Student: The target is a FAS1-like dehydratase domain-containing protein from an Actinomycetes bacterium.

Target sequence: MEDASAALKAELEPFLNKPGARQFTAIEIEKQFVWDYCAAVEDGNPVYWDEEIAKKSRFGRLIAPPNTLMTLNRPAHWLPKEQQDKAAAVAAALPPSPQALAREVLAKHGFTTVTVVNREEEYFEPFGPGDGRLAMEDRFVAVSDIKTTKVGPGVFFTYEIDYYTERDNRLVGRARNVTLIYNGSGATK

Starting minibinder: DDLDFDDFFDAIIVASKVLQLFDLFADGKGEYRVRYNGYTFTVEIEVSNDGDTLRIRIRIDFDFLS

All structures and binding changes here are computed predictions, not measurements.

Is the binder with Phe8Arg and Ile58Pro worse at binding than the starting design?

Tutor: Yes, it is predicted to be worse. Arginine puts a charge in place of a hydrophobic ring in the first helix, and proline removes a backbone hydrogen-bond donor from the third strand. Either could hurt, but neither design has a reliable placement on the target, so contacts can't tell us. The start remains our reference.

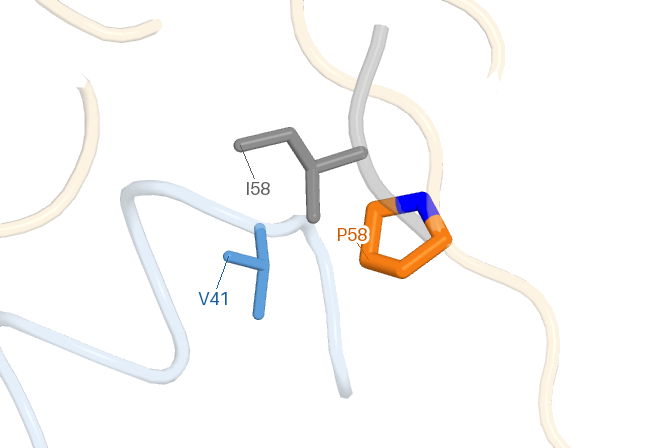
Ile58Pro near target Val41, with the old binder overlaid on the new pose, the old side chain gray, the new one orange and target residues blue. In every panel, a dashed line is a polar contact in that particular model; the description keeps to bonds found in a majority of the models.

Student: Do Ser16Phe and Arg55Tyr raise, lower or preserve binding?

Tutor: They preserve it, in the prediction. A small polar helix residue and a positive strand residue both become aromatic, yet the binder still finds no definite position. We keep the reference.

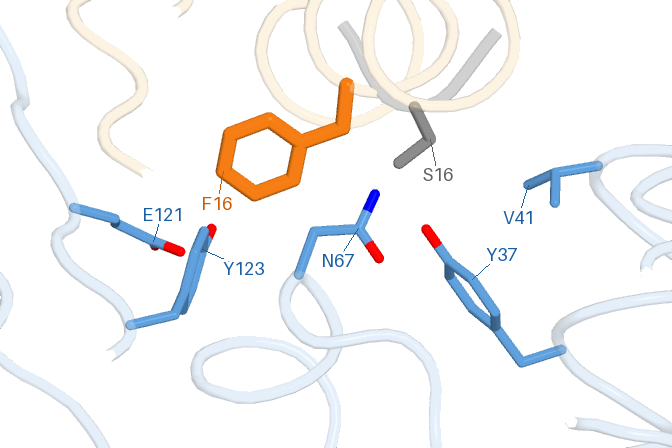
Ser16Phe with target Tyr37, Val41, Asn67, Glu121 and Tyr123.

Student: Does Leu3Ile with Ile12Phe represent an improvement?

Tutor: No, computed binding is neither better nor worse. Position 3, in the opening loop, and position 12, in the helix, change shape while staying hydrophobic. The docking remains uncertain, and neither change is kept.

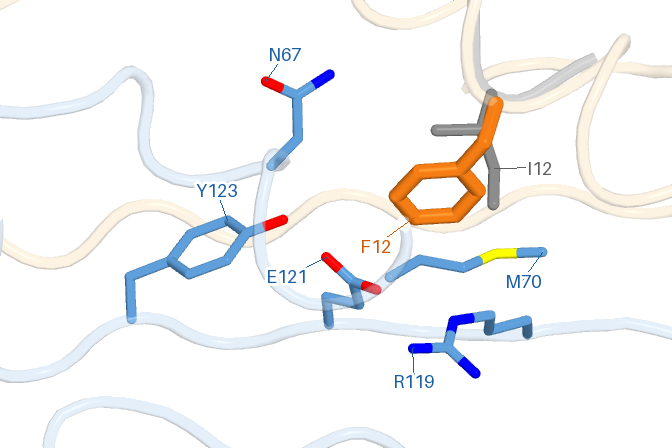
Ile12Phe with target Asn67, Met70, Arg119, Glu121 and Tyr123.

Student: Is binding impaired by Ile56Leu and Arg59Trp?

Tutor: Yes, the model has it impaired, so both are dropped. They lie in the third strand. Leucine generally suits strands less well than isoleucine, which branches next to the backbone, and tryptophan replaces a flexible positive side chain with a bulky ring. Either might be responsible.

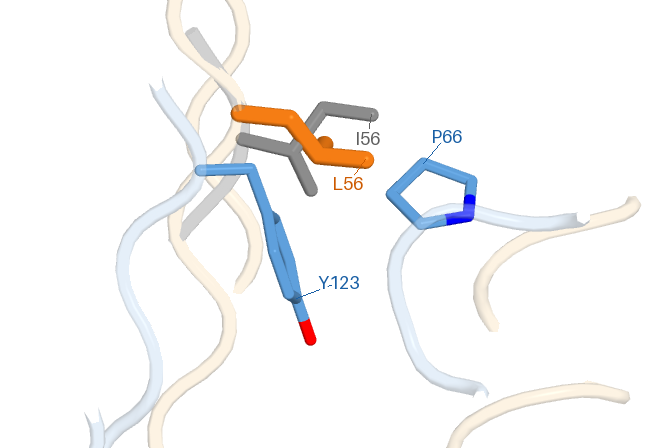
Ile56Leu with target Pro66 and Tyr123.

Student: Would you label Asp2Asn with Lys17Pro a gain, a loss or neutral?

Tutor: A predicted loss, leaving the reference as it is. Asparagine removes a negative charge from the opening loop, while proline interrupts the helix's backbone hydrogen bonds. A distorted helix is plausible, though no trustworthy contacts support that inference.

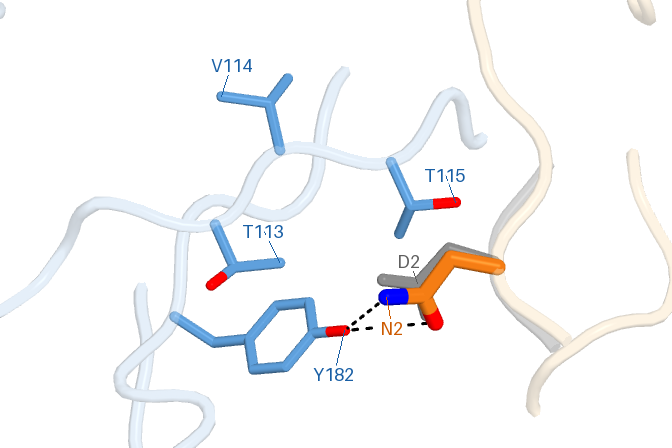
Asp2Asn with target Thr113, Val114, Thr115 and Tyr182.

Student: Does the variant with Ile56Leu and Asp61Ser bind worse than the reference?

Tutor: Yes, it is expected to, and we discard it. Serine takes a negative charge off the third strand. Leucine at 56 has now appeared in two losses, which makes it a suspect, although each time it has company.

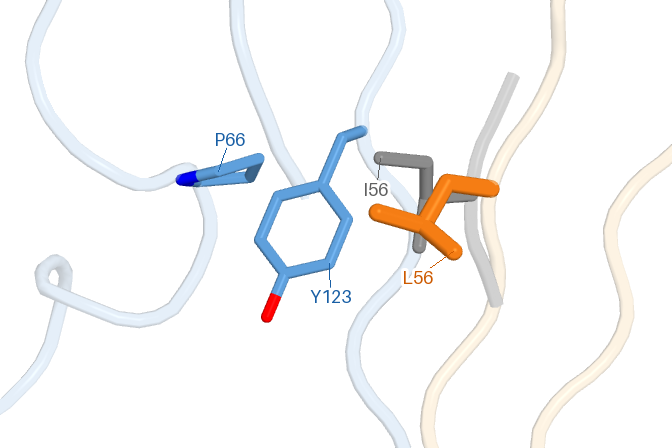
Ile56Leu beside target Pro66 and Tyr123.

Student: Which way do Lys17Met and Arg55Ala move binding, if at all?

Tutor: They lower predicted binding and are set aside. The helix and the third strand each lose a positive charge, and position 55 loses most of its side chain. Since the tyrosine variant at 55 holds level, losing that charge need not be costly. The cause remains open.

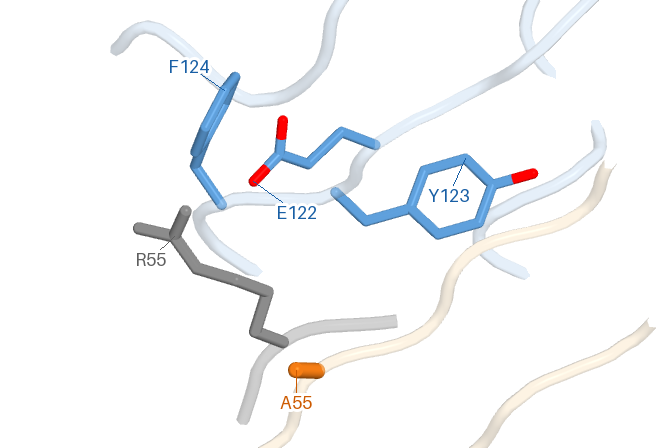
Arg55Ala with target Glu122, Tyr123 and Phe124.

Student: Is Asp61Ser with Phe62Trp an improvement?

Tutor: No, it is modelled as about equal, so the reference stands. The loop after the third strand gets a larger aromatic ring. Serine at 61 is tolerated in this pairing, adding some suspicion to Ile56Leu in the earlier one.

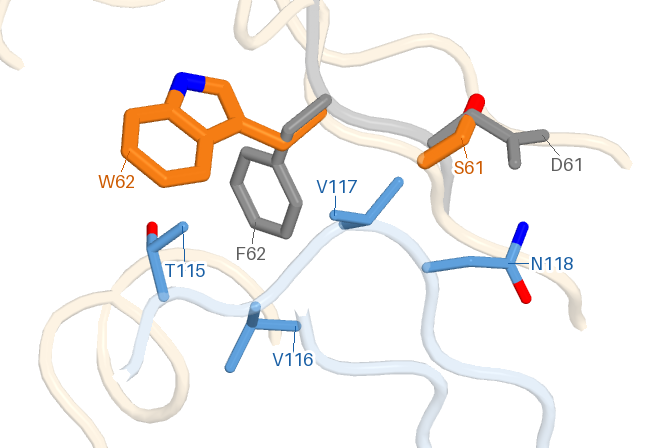
Phe62Trp and Asp61Ser with target Thr115, Val116, Val117 and Asn118.

Student: Do Arg59Lys and Phe62Leu impair binding?

Tutor: Yes, according to the prediction, and neither stays. Lysine keeps the strand's positive charge but offers fewer hydrogen bonds, and leucine keeps the loop hydrophobic without a ring. Those details may matter, but the binder's position is too uncertain to say.

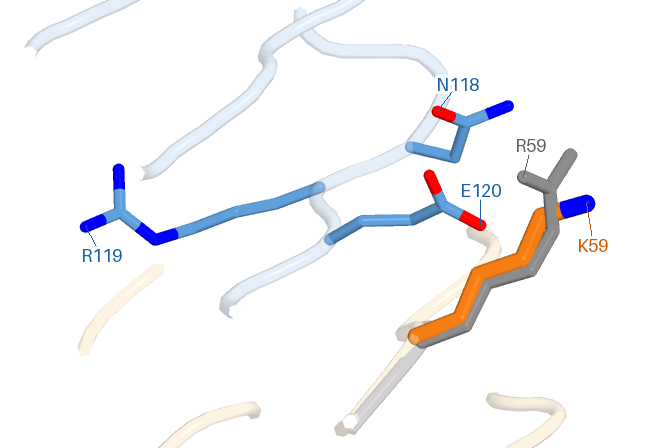
Arg59Lys with target Asn118, Arg119 and Glu120.

Student: Gain, loss or neutral for Ile56Leu with Ile58Met?

Tutor: A computed loss, so we retain both isoleucines. Alternate side chains point to the same side of a strand, so these changes reshape one face. Both remove branching next to the backbone, which may make the strand less stable.

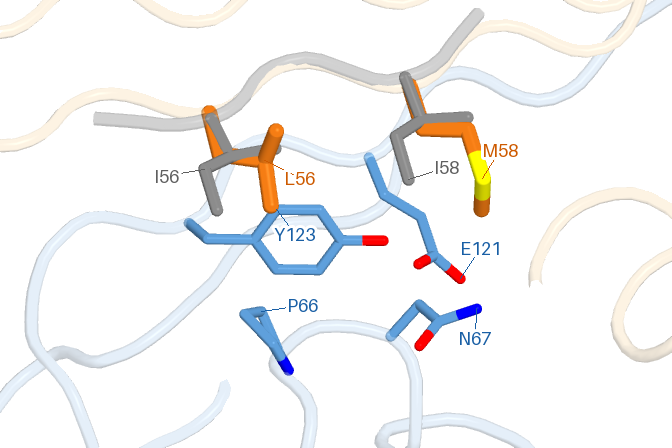
Ile58Met and Ile56Leu with target Pro66, Asn67, Glu121 and Tyr123.

Student: Is the Ile12Tyr and Lys17Glu variant a worse binder than the reference?

Tutor: No, the predictions are comparable, and the reference is unchanged. The helix takes an aromatic ring and a charge reversal without settling on the target. Lysine at 17 therefore seems dispensable in this setting.

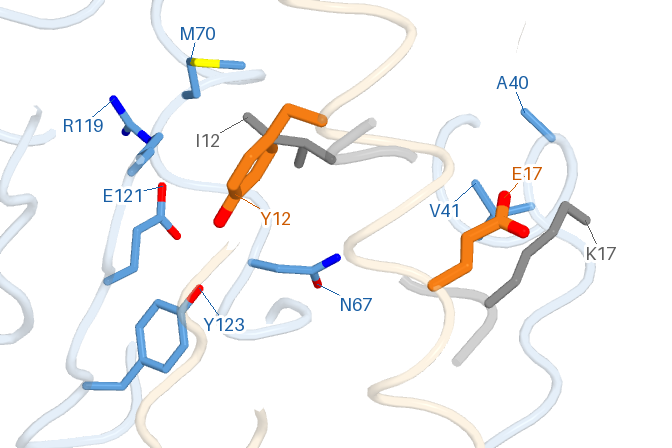
Ile12Tyr and Lys17Glu with target Ala40, Val41, Asn67, Met70, Arg119, Glu121 and Tyr123.

Student: Do Asp6Tyr and Ile58Leu raise binding, lower it or preserve it?

Tutor: They are predicted to lower it, so neither is adopted. The helix trades an acid for a ring, and the strand trades isoleucine for its isomer. All the variants altering 58 so far lose ground, but none isolates that position.

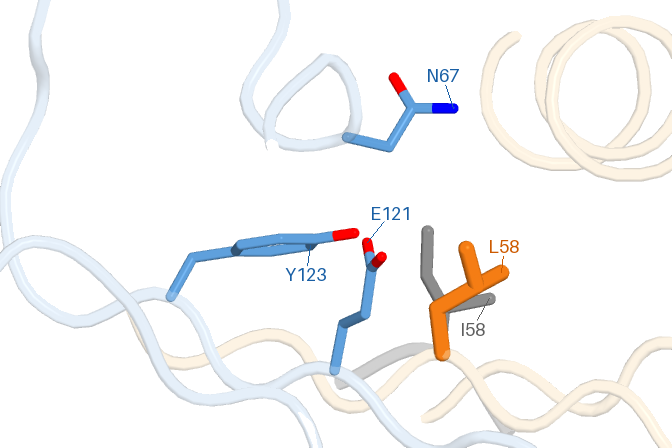
Ile58Leu with target Asn67, Glu121 and Tyr123.

Student: Do Ile12Val and Leu65Phe improve binding?

Tutor: No, the model finds it neither better nor worse. Valine trims a carbon from the helix side chain, and phenylalanine enlarges one in the tail. No clear interface emerges, and we stay with the reference.

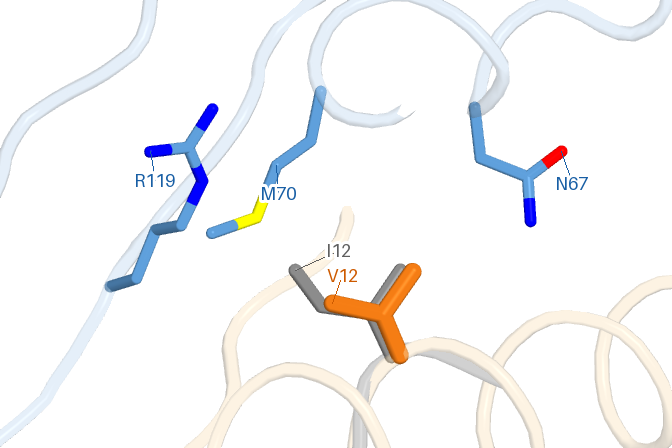
Ile12Val with target Asn67, Met70 and Arg119.

Student: Does binding suffer with Ile56Pro and Ile60Pro?

Tutor: Yes, predicted binding falls, and the variant is dropped. Proline lacks the backbone NH that strands use to pair, so two of them could well disrupt the third strand. That inference rests on chemistry, with no dependable contacts to check.

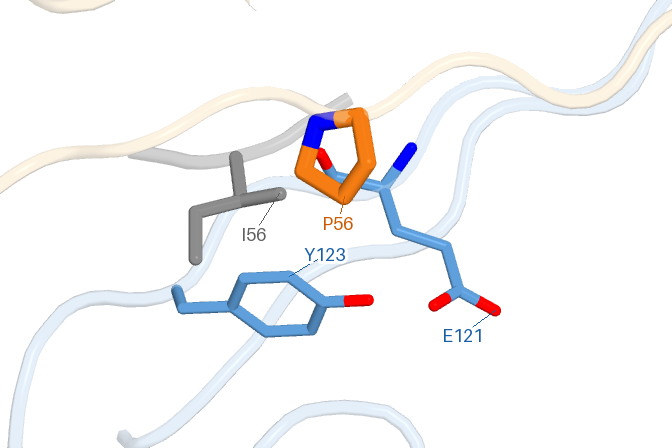
Ile56Pro near target Glu121 and Tyr123, with the old binder overlaid on the new pose.

Student: How would you label Leu3Tyr with Asp6Glu: gain, loss or neutral?

Tutor: Neutral, as computed. The opening loop gains a ring, and the helix keeps its negative charge on a longer side chain. Where the binder sits remains unresolved, and the start is still the reference.

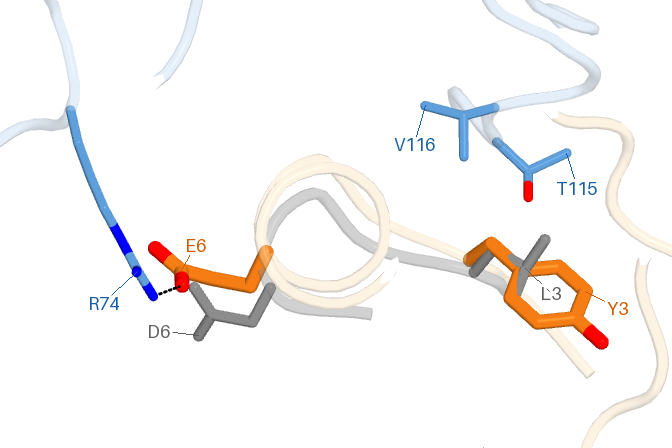
Leu3Tyr and Asp6Glu with target Arg74, Thr115 and Val116.

Student: Is the variant with Ile12Met and Ser16Gly worse than the reference?

Tutor: No, it is predicted to be far better, and it becomes the reference. The previously unplaced binder now has a defined interface. Its Met12 lies against target Asn67, Met70, Arg119 and Glu121, with a hydrogen bond from its backbone to Asn67. Binder Gly16, a helical turn along, only grazes target Tyr37 and Asn67.

Flexible, unbranched methionine may fit among these side chains in a way that isoleucine, valine and the aromatics don't. Glycine may let the helix approach more closely than serine or phenylalanine allows. The changes arrive together, so either or both could account for the gain.

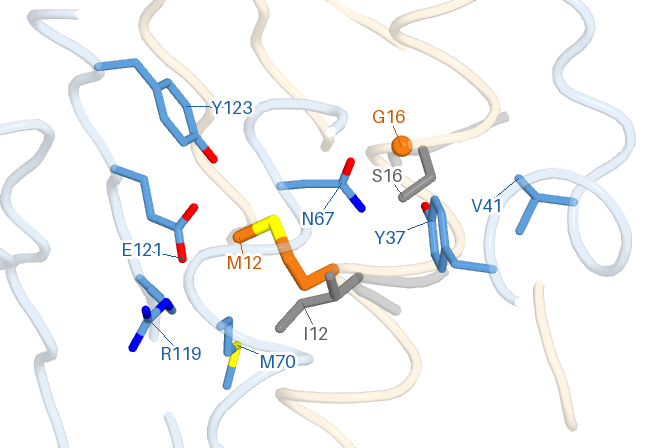
Ile12Met and Ser16Gly with target Tyr37, Val41, Asn67, Met70, Arg119, Glu121 and Tyr123.

Student: Do Leu3Tyr and Phe8Leu raise, lower or preserve binding?

Tutor: They raise predicted binding, and both join the reference. Binder Tyr3 keeps the backbone hydrogen bonds that leucine makes to target Thr115 and Val116. In the helix, Phe8 touches target Met70, Val116, Asn118, Arg119 and Asn177, while Leu8 retains only Met70, Val116 and Arg119. Elsewhere, binder Phe64 gains contact with target Thr149, binder Met12 and Ile60 lose their side-on contact with target Arg119, and binder Ile13 leaves target Thr71.

These contacts don't readily explain the gain. Leucine may fit the partly hydrophobic patch more comfortably, but I can't credit it alone, because the earlier neutral result with Leu3Tyr involves another partner and an unplaced binder.

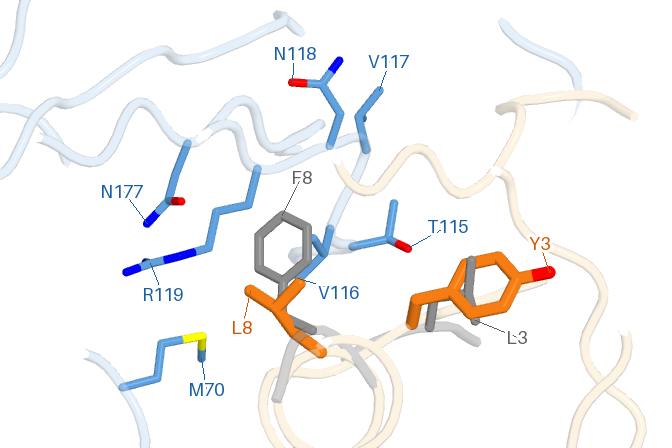
Phe8Leu and Leu3Tyr with target Met70, Thr115, Val116, Val117, Asn118, Arg119 and Asn177.

Student: Does Asp52Glu with Ile58Tyr represent an improvement?

Tutor: No, a large predicted regression, so neither is kept. In the reference, binder loop residue Asp52 forms a salt bridge and a backbone hydrogen bond with target Arg58. Glu52 has the same charge but holds no lasting contact. Binder Ile58 pairs its backbone with target Glu121 and rests against Tyr123, whereas Tyr58 pairs with target Arg119 and leans on Arg119 and Glu121. That suggests the strand slips by two residues.

The helix's contacts shift too. Binder Met12 loses target Asn67 and Glu121, and new contacts from binder Ile13, Gln20 and Arg55 to target Val41, Glu42 and Glu122, respectively, apparently don't compensate. Tyrosine's bulk, glutamate's extra length or both may unsettle the fit.

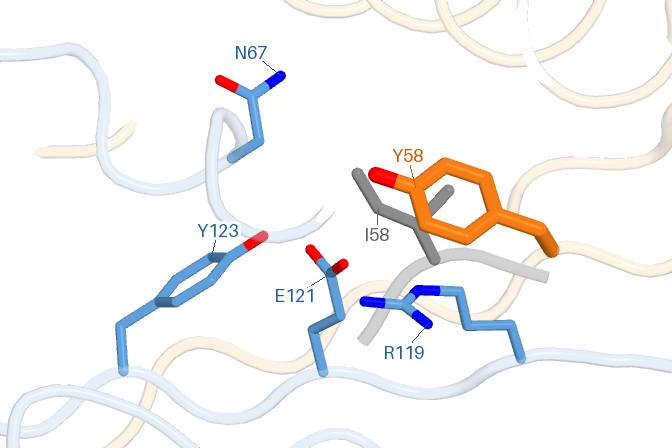
Ile58Tyr near target Asn67, Arg119, Glu121 and Tyr123, with the old binder overlaid on the new pose.

Student: Which design is best overall?

Tutor: The one carrying Leu3Tyr, Phe8Leu, Ile12Met and Ser16Gly. It is predicted to bind far better than the start, with a confidently modelled interface.

Final sequence: DDYDFDDLFDAMIVAGKVLQLFDLFADGKGEYRVRYNGYTFTVEIEVSNDGDTLRIRIRIDFDFLS

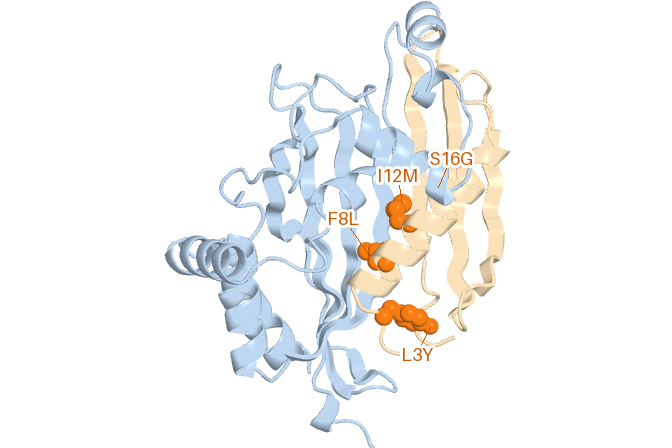
The whole final complex, with the target pale blue, the binder pale orange and side chains that differ from the start as orange spheres.

Student: What does this target want from a binder?

Tutor: The predictions favor a strand paired with the target's own strand, and a helix alongside. The backbones of binder Ile56, Ile58, Ile60 and Phe62 pair with target Tyr123, Glu121, Arg119 and Val117, respectively. Isoleucine seems to suit 56 and 58, both against target Tyr123. Arginines on the strand's other face meet the target's acids, binder Arg55 reaching Glu122, and Arg57 and Arg59 reaching Glu120.

In the helix, they favor hydrophobic Leu8, Phe9 and Met12 around target Met70, with tiny glycine at 16. Binder Asp6 and Asp52 supply negative charges for target Arg74 and Arg58. Further hydrophobic cover comes from binder Leu24, Phe25 and Leu54 on target Phe59, and binder Phe64 on target Thr149, Phe156 and Leu180.

They disfavor variants that put proline in the helix or pairing strand, or replace binder Ile56, Ile58 or Arg59, even conservatively. Every variant carries two changes, and most lack a reliable placement, so these single-position preferences remain inferences.